The target was the DUF488 domain-containing protein from Wellingtonvirus.

Target sequence: MSTLRVYTIQMGKWRKAVDMGIPLLNITIKSGEAIFAPDWDFLMTYKDSAKGPEDEAAYTQAYAAKINRKLKEFPNKFSDIFNNSEIALACYCAEGKFCHRHLFVKVLKQLGTQLNIHVEYVGEIN

Starting nanobody binder, numbered sequentially along the chain: DVQLQASGGGSVQAGGSLRLSCVASQNVSAFYELGWYRQVPGSQRERVALIEVLGITYAGSVEGRFTISRDNAKNSIYLQMNNLKPEDSAVYYCRAERYSDYWGQGTQVTVSS

Predicted structure:
């Protein structure tokens, strides 16, 4: 069984991934792969909320719905990620904050199970 | 802190059914992953049924026989186990994950041939 090792990184620290030889996947709305980013509407809904557990659950549901639609529309964009042995998921959120990069790690783990590829979350590159 | 209380295990003949319950001390809708694992002595815990970000997944050995469900009003998840086999005998643990892993104490399922 092959393995995909996944890191998370703040976008401003991108050079650290390059120094480690780890391909960067930019999952931000404006500068990255919009397929993997949140949509502006449910992101702004969350940002304008109290940001409690119920608000995080609503965001997660909306993000999951988007990803499920994008899987159907662009399956090769997702399968191509698994051609890597390592990848760093980049977004602008600070370490420790609720962020779609951690949701996308879980997406990759779930997809990896279907592809018989073990997905290991290694941690945040600092 | 999150506490999980698993129940519903017991002894049953092969072909029988059991329903496991897991009650959480907090709202189950707030977790990224909820589900059931099982363990026989000397083995690692194995995935049985999970409510994950993209949807529900089952281990191949239980698909079609087991059904996971969630009741947000009761802060509970359930595992309906039908057509039980001796190889399903194990301690079943519920798990909830958000920023940390939380595990129930386990409930024994014993299936006799």
């Amino acid at each position: 069984m092959s393995t995909l090792r996944v890191y998370t990184i703040q976008m401003g620290k991108w050079r650290k991934a390059v120094d480690m030889g780890i391909p960067l996947l930019n999952i931000t709305i404006k500068s990255g792969e919009a397929i993997f980013a949140p949509d502006w509407d449910f992101l702004m809904t969350y940002k304008d909320s109290a940001k409690g557990p119920e608000d995080e659950a609503a965001y997660t549901q909306a993000y999951a719905a988007k990803i499920n639609r994008k899987l159907k529309e662009f399956p090769n964009k997702f399968s191509d990620i698994f051609n890597n042995s390592e990848i760093a998921l980049a977004c602008y959120c600070a370490e420790g904050k609720f962020c779609h990069r951690h949701l996308f790690v879980k997406v990759l783990k779930q997809l990896g199970t279907q592809l018989n590829i073990h997905v290991e979350y290694v941690g945040e590159i600092n | 802190d999150v506490q999980l209380q698993a129940s519903g295990g017991g002894s049953v003949q092969a072909g029988g059914s059991l329903r496991l319950s897991c009650v959480a001390s907090q709202n189950v809708s707030a977790f990224y992953e909820l589900g059931w694992y099982r363990q026989v002595p000397g083995s690692q815990r194995e995935r049985v049924a999970l409510i994950e970000v993209l949807g529900i997944t089952y281990a191949g050995s239980v698909e079609g026989r087991f059904t996971i469900s969630r009741d947000n009003a009761k802060n509970s998840i359930y595992l309906q186990m039908n057509n039980l086999k001796p190889e399903d005998s194990a301690v079943y643990y519920c798990r909830a994950e958000r920023y940390s892993d939380y595990w129930g104490q386990g409930t024994q399922v014993t299936v006799s041939s």

All structures and binding changes described here were predicted by computation, not observed in experiments.

The first step gave the p.Leu54Asn+p.Tyr99Asn variant, which showed far poorer predicted binding. In the binder's CDR2, Leu54 had rested against target Ile67, Val107, Gln110 and Leu111, with backbone hydrogen bonds to Asn68 and Gln110. In CDR3, Tyr99 had hydrogen-bonded to target Glu56. The variant could not be placed reliably on the target. Asparagine may have been too polar at one site, too short at the other, or both.

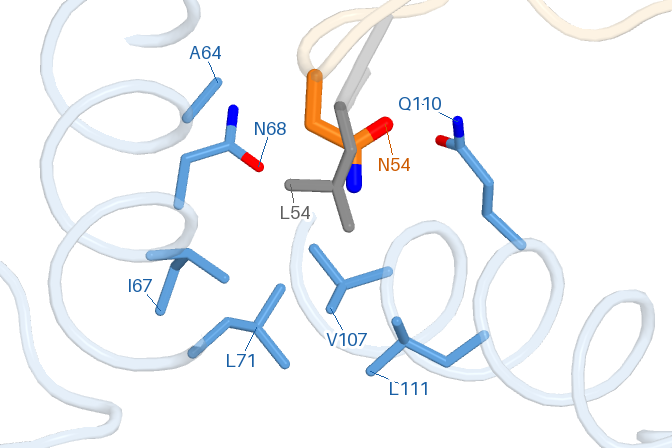
The p.Leu54Asn mutation overlaid on the earlier pose near target Ile67, Val107 and Leu111, with the old side chain gray, the new one orange and target residues blue. These views use one predicted model apiece and draw its polar contacts as dashes; only those that persist from model to model count as bonds in the text.

Per the model, p.Leu54Ile+p.Thr57Ser probably lowered affinity sharply. Isoleucine moved the side-chain branch closer to the backbone, while serine removed a methyl group from a CDR2 residue that had touched target Gln110. No dependable pose emerged, and neither mutation could be singled out.

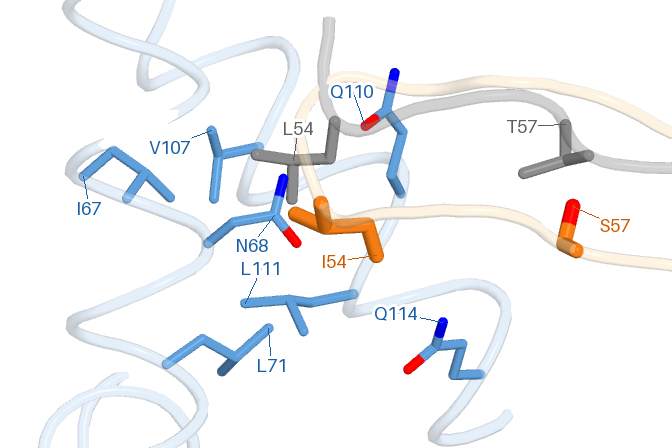
The p.Leu54Ile+p.Thr57Ser mutations near target Val107, Gln110 and Leu111.

The next mutation, p.Val53Gln, greatly weakened predicted binding. The binder's Val53, in CDR2, had leaned against target Lys106, whose long hydrocarbon stem can accommodate a nonpolar neighbour. The variant's position was uncertain, but a longer, polar side chain plausibly suited that spot badly.

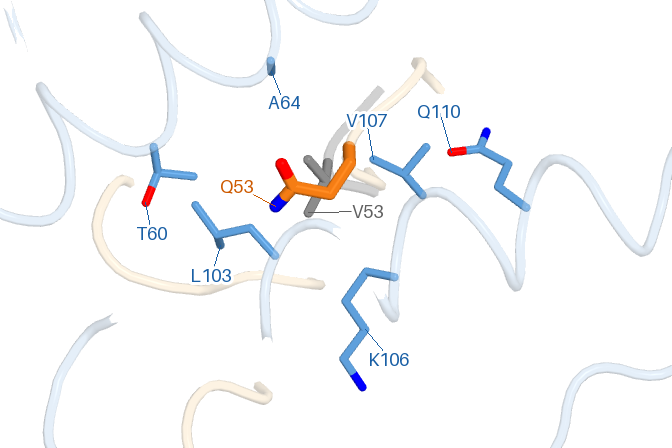
The p.Val53Gln mutation near target Leu103, Lys106 and Val107.

The p.Asn27His+p.Gly55Asn variant was predicted to bind less avidly than the working design, still the starting sequence. Binder Asn27, in CDR1, had only grazed target Glu54, whereas Gly55, in CDR2, had made a backbone hydrogen bond to target Gln110. Glycine allows backbone angles that other residues resist, making its loss a reasonable suspect, although the pair was not separated and the pose was unclear.

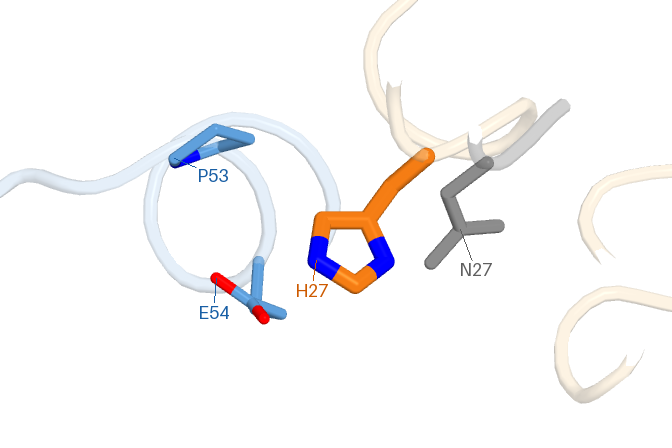
The p.Asn27His mutation near target Pro53 and Glu54.

In the model, the p.Leu54Ile+p.Ile56Thr variant engaged the target less strongly than the working design did. Binder Ile56 had no consistent contact to lose, so suspicion fell on the well-connected Leu54. However, the complex was poorly defined, and threonine could also have affected the shape of CDR2.

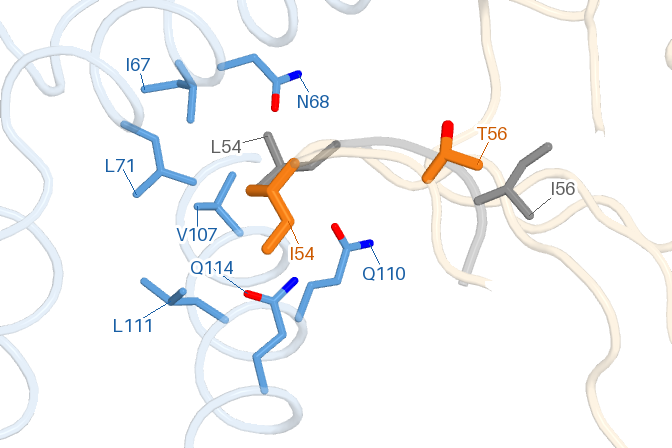
The p.Leu54Ile+p.Ile56Thr mutations near target Ile67, Val107 and Leu111.

The p.Glu52Arg+p.Val53Ile variant showed poorer predicted binding. Arg52, in CDR2, touched target Gln110 as glutamate had. Ile53 left target Lys106 for Ala64 and Val107, and its backbone hydrogen-bonded to Asn68 and Gln110. Meanwhile, binder Leu54 lost its contact with target Ile67 and its hydrogen bond to Asn68, and binder Ala30 parted from target Pro53. The loop seemed to have shifted, gaining new contacts at the expense of more useful ones.

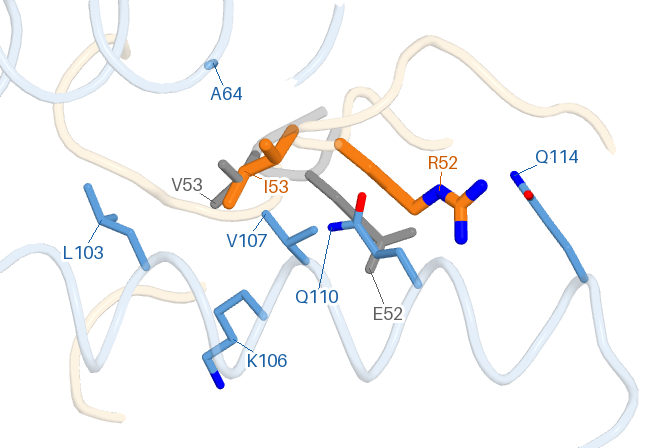
The p.Glu52Arg+p.Val53Ile mutations near target Ala64, Lys106, Val107 and Gln110.

According to the model, p.Gly55His probably reduced affinity severely. The backbone hydrogen bond to target Gln110 could no longer be assessed, because no trustworthy complex formed. As with asparagine earlier, adding a side chain may have crowded the target or strained the loop.

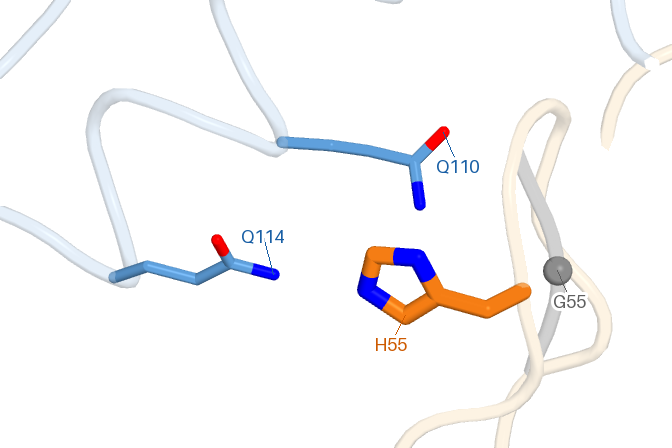
The p.Gly55His mutation near target Gln110 and Gln114.

Made alone, p.Leu54Ile weakened predicted binding. Isoleucine kept the contacts with target Val107, Gln110 and Leu111 and the backbone hydrogen bond to Gln110, but lost Ile67 and the bond to Asn68. Binder Ala30 also left target Pro53. Since leucine and isoleucine are nonpolar isomers, shape appeared to matter as well as hydrophobicity: leucine seemed better able to span the two target helices.

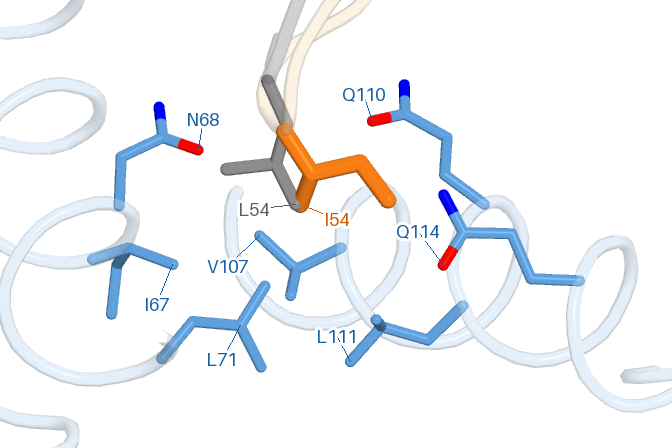
The p.Leu54Ile mutation near target Ile67, Asn68, Val107 and Leu111.

The p.Arg98Ile variant was expected to bind far less avidly than the working design. In CDR3, Arg98 had lain against target Pro53 and formed a salt bridge with Glu56. Isoleucine offered neither the charge nor the reach for that bridge, which may explain why the binder found no settled position.

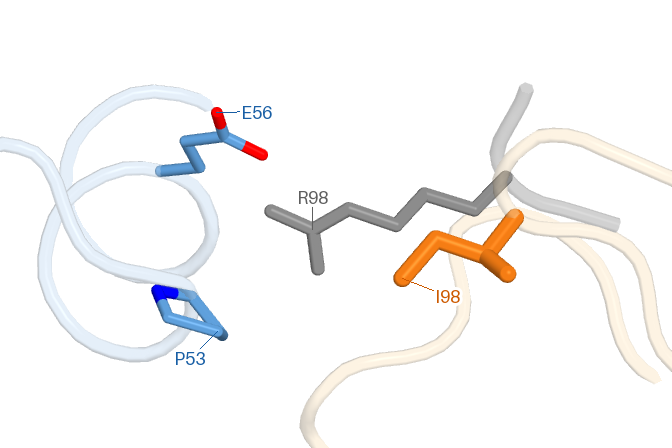
The p.Arg98Ile mutation near target Pro53 and Glu56.

The p.Leu54Arg variant engaged the modelled target much less strongly than the working design did. Its placement was unreliable, but arginine would have brought a charge to the nonpolar patch of target Ile67, Val107 and Leu111, where shedding water is presumably costly.

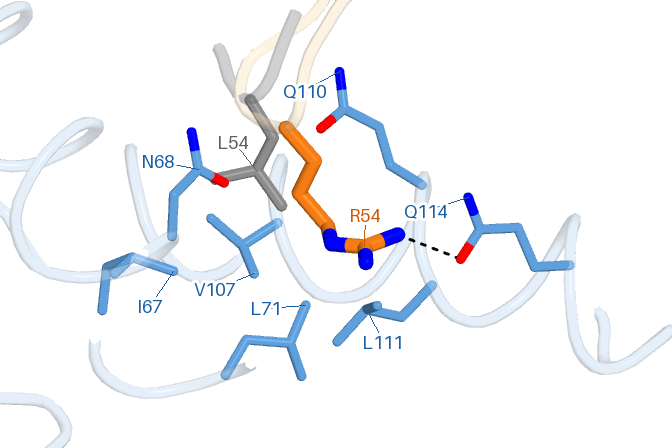
The p.Leu54Arg mutation near target Ile67, Val107 and Leu111.

The p.Arg98Glu variant showed much poorer computed binding and had no well-defined pose. Reversing the charge would have turned attraction to target Glu56 into repulsion. Together with the isoleucine result, this suggested that the binder needed a positive charge here.

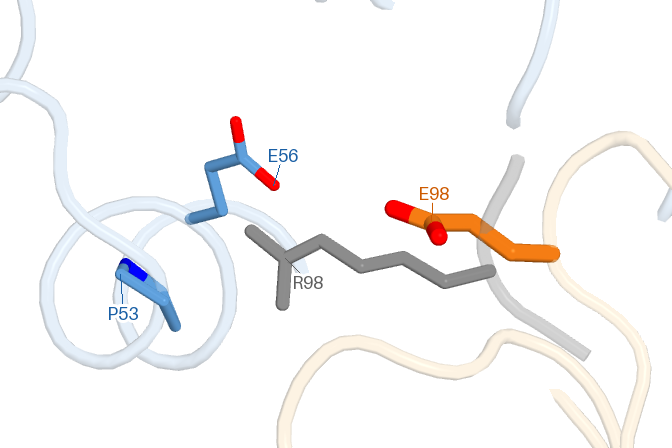
The p.Arg98Glu mutation near target Pro53 and Glu56.

Per the model, p.Leu54Gln probably caused a large drop in affinity. Glutamine is close to leucine in size, but its amide needs hydrogen-bond partners that the target's nonpolar side chains could not supply. That mismatch was a plausible cause, though the complex was too uncertain to confirm it.

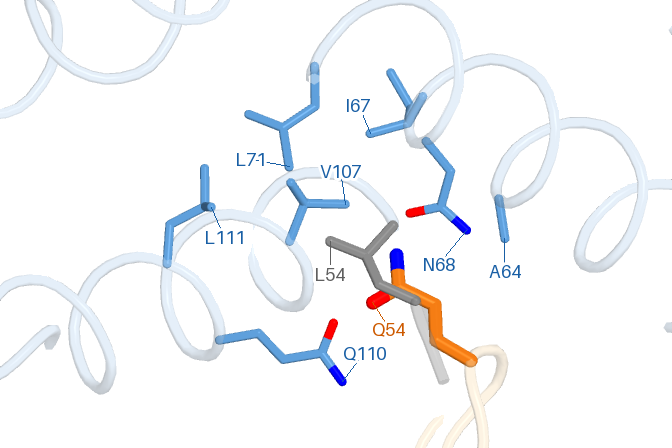
The p.Leu54Gln mutation near target Ile67, Val107 and Leu111.

The p.Ala30Leu mutation strengthened predicted binding. In CDR1, alanine had touched only target Pro53, whereas leucine also reached target Glu54. Binder Leu54 additionally came to rest against target Asn68. The larger side chain probably covered more of the target's surface and helped seat the binder. This variant became the working design.

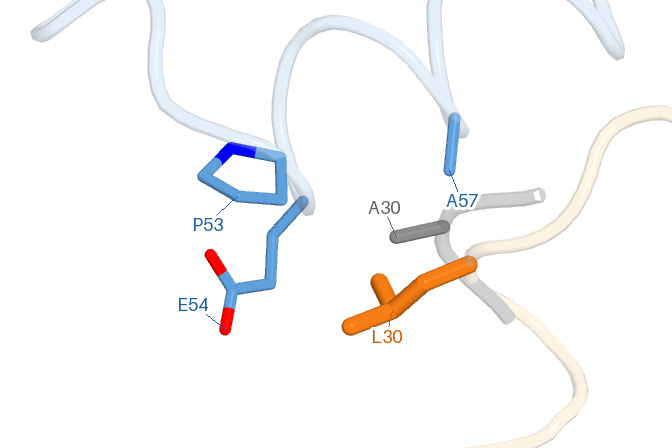
The p.Ala30Leu mutation near target Pro53, Glu54 and Ala57.

Repeated on this background, p.Leu54Gln gave a variant predicted to bind far less avidly than the working design. Once more, no credible pose replaced leucine's network of contacts. The gain in CDR1 evidently could not compensate for a polar residue at this CDR2 position.

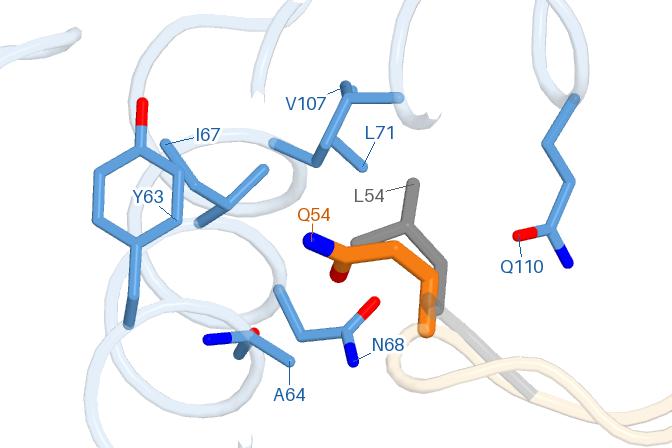
The p.Leu54Gln mutation overlaid on the earlier pose near target Ile67, Asn68 and Val107.

The p.Gly55Glu+p.Glu97Arg variant was predicted to engage the target much less strongly than the working design did. Binder Glu97, in CDR3, had formed a salt bridge with target Lys106, which arginine would be expected to repel. The glycine that bonded to target Gln110 was also gone. Either change could have left the binder without a clear placement.

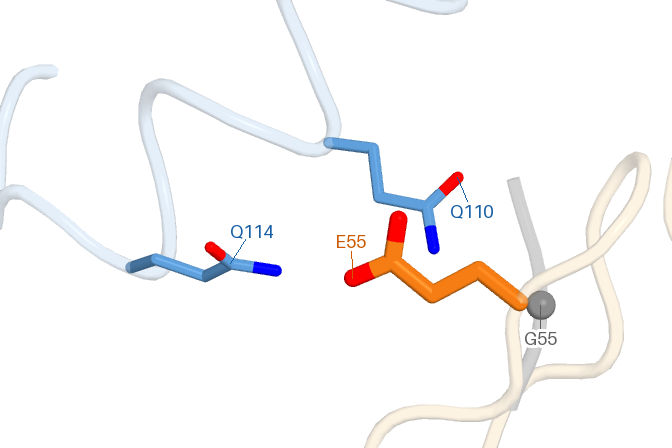
The p.Gly55Glu mutation overlaid on the earlier pose near target Gln110 and Gln114.

The p.Leu30Tyr+p.Glu52Leu variant showed essentially unchanged predicted binding. Tyr30 covered target Pro53 and Glu54 as leucine had, and Leu52 kept the contact with target Gln110, although a backbone hydrogen bond from binder Val53 to Gln110 disappeared. Both mutations may have been neutral, or their effects may have cancelled. Neither was carried forward from this step.

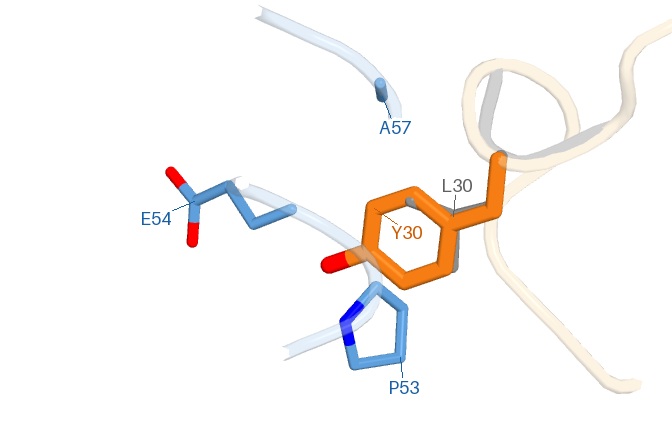
The p.Leu30Tyr mutation near target Pro53, Glu54 and Ala57.

In the model, p.Glu52Trp+p.Leu54His probably lowered affinity steeply. Tryptophan added bulk where glutamate had met target Gln110, and histidine put a polar ring in place of the leucine spanning the helices. The pose was unresolved. Replacing Leu54 had been costly every time, but tryptophan's share remained unknown.

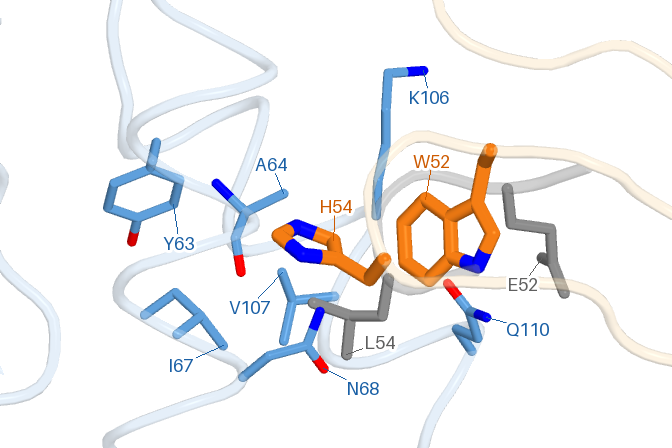
The p.Glu52Trp+p.Leu54His mutations overlaid on the earlier pose near target Ile67, Val107 and Gln110.

The pair p.Leu30Tyr+p.Tyr32Phe strengthened predicted binding. Tyr30 again lay against target Pro53 and Glu54. In the working design, binder Tyr32 of CDR1 had touched target Thr60, Leu103 and Lys106; phenylalanine kept the latter two and exchanged Thr60 for target Phe98, a contact the starting design had also made. Losing the hydroxyl may have suited these largely nonpolar neighbours, but neither mutation was tested alone. Both entered the working design.

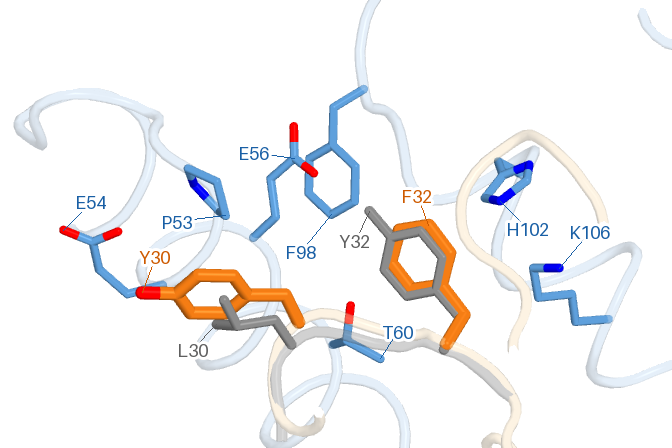
The p.Leu30Tyr+p.Tyr32Phe mutations near target Pro53, Glu54, Phe98 and Lys106.

The p.Val53Asp variant was expected to bind far less avidly than the working design. Although aspartate might seem a natural partner for target Lys106, no convincing complex resulted. As with glutamine, the outcome suggested that valine's nonpolar contact served this position better than a polar group.

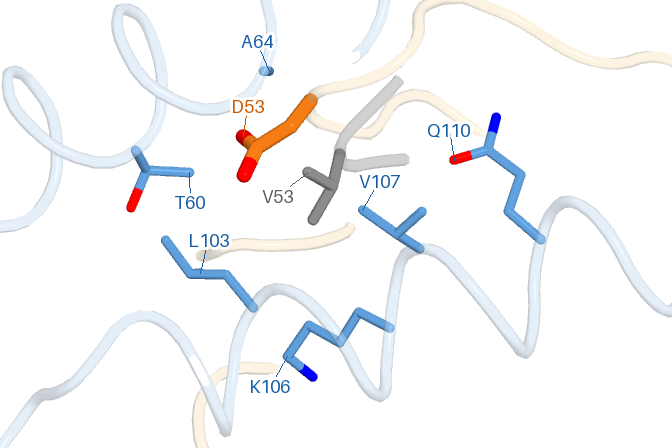
The p.Val53Asp mutation overlaid on the earlier pose near target Leu103, Lys106 and Val107.

The best design overall therefore differed from the start by p.Ala30Tyr+p.Tyr32Phe. Its predicted binding was far better than that of the starting nanobody, and its interface was modelled with moderate confidence.

Final sequence: DVQLQASGGGSVQAGGSLRLSCVASQNVSYFFELGWYRQVPGSQRERVALIEVLGITYAGSVEGRFTISRDNAKNSIYLQMNNLKPEDSAVYYCRAERYSDYWGQGTQVTVSS

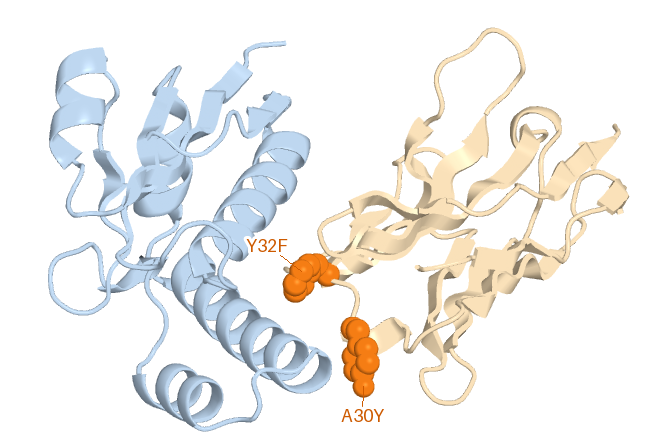
The final complex, with the target pale blue, the binder pale orange and the side chains that differ from the start as orange spheres.

Against this target, the predictions favored a binder anchored by Leu54 on the helical patch of target Ile67, Val107 and Leu111, with backbone hydrogen bonds to Asn68 and Gln110. Polar or charged replacements fared badly, and even isoleucine fell short. On either side, the predictions favored a compact, nonpolar Val53 against target Lys106 and a glycine at binder position 55. Binder position 52 appeared more tolerant, though it was never varied alone.

In CDR3, the predictions favored complementary charges: binder Arg98 for target Glu56 and, on less direct evidence, binder Glu97 for target Lys106, with binder Tyr99 also bonding to Glu56. Removing or reversing those charges was best avoided. The predicted gains came from CDR1, with a large side chain such as leucine or tyrosine at position 30 covering target Pro53 and Glu54 and, alongside that tyrosine, phenylalanine at position 32 facing target Phe98, Leu103 and Lys106.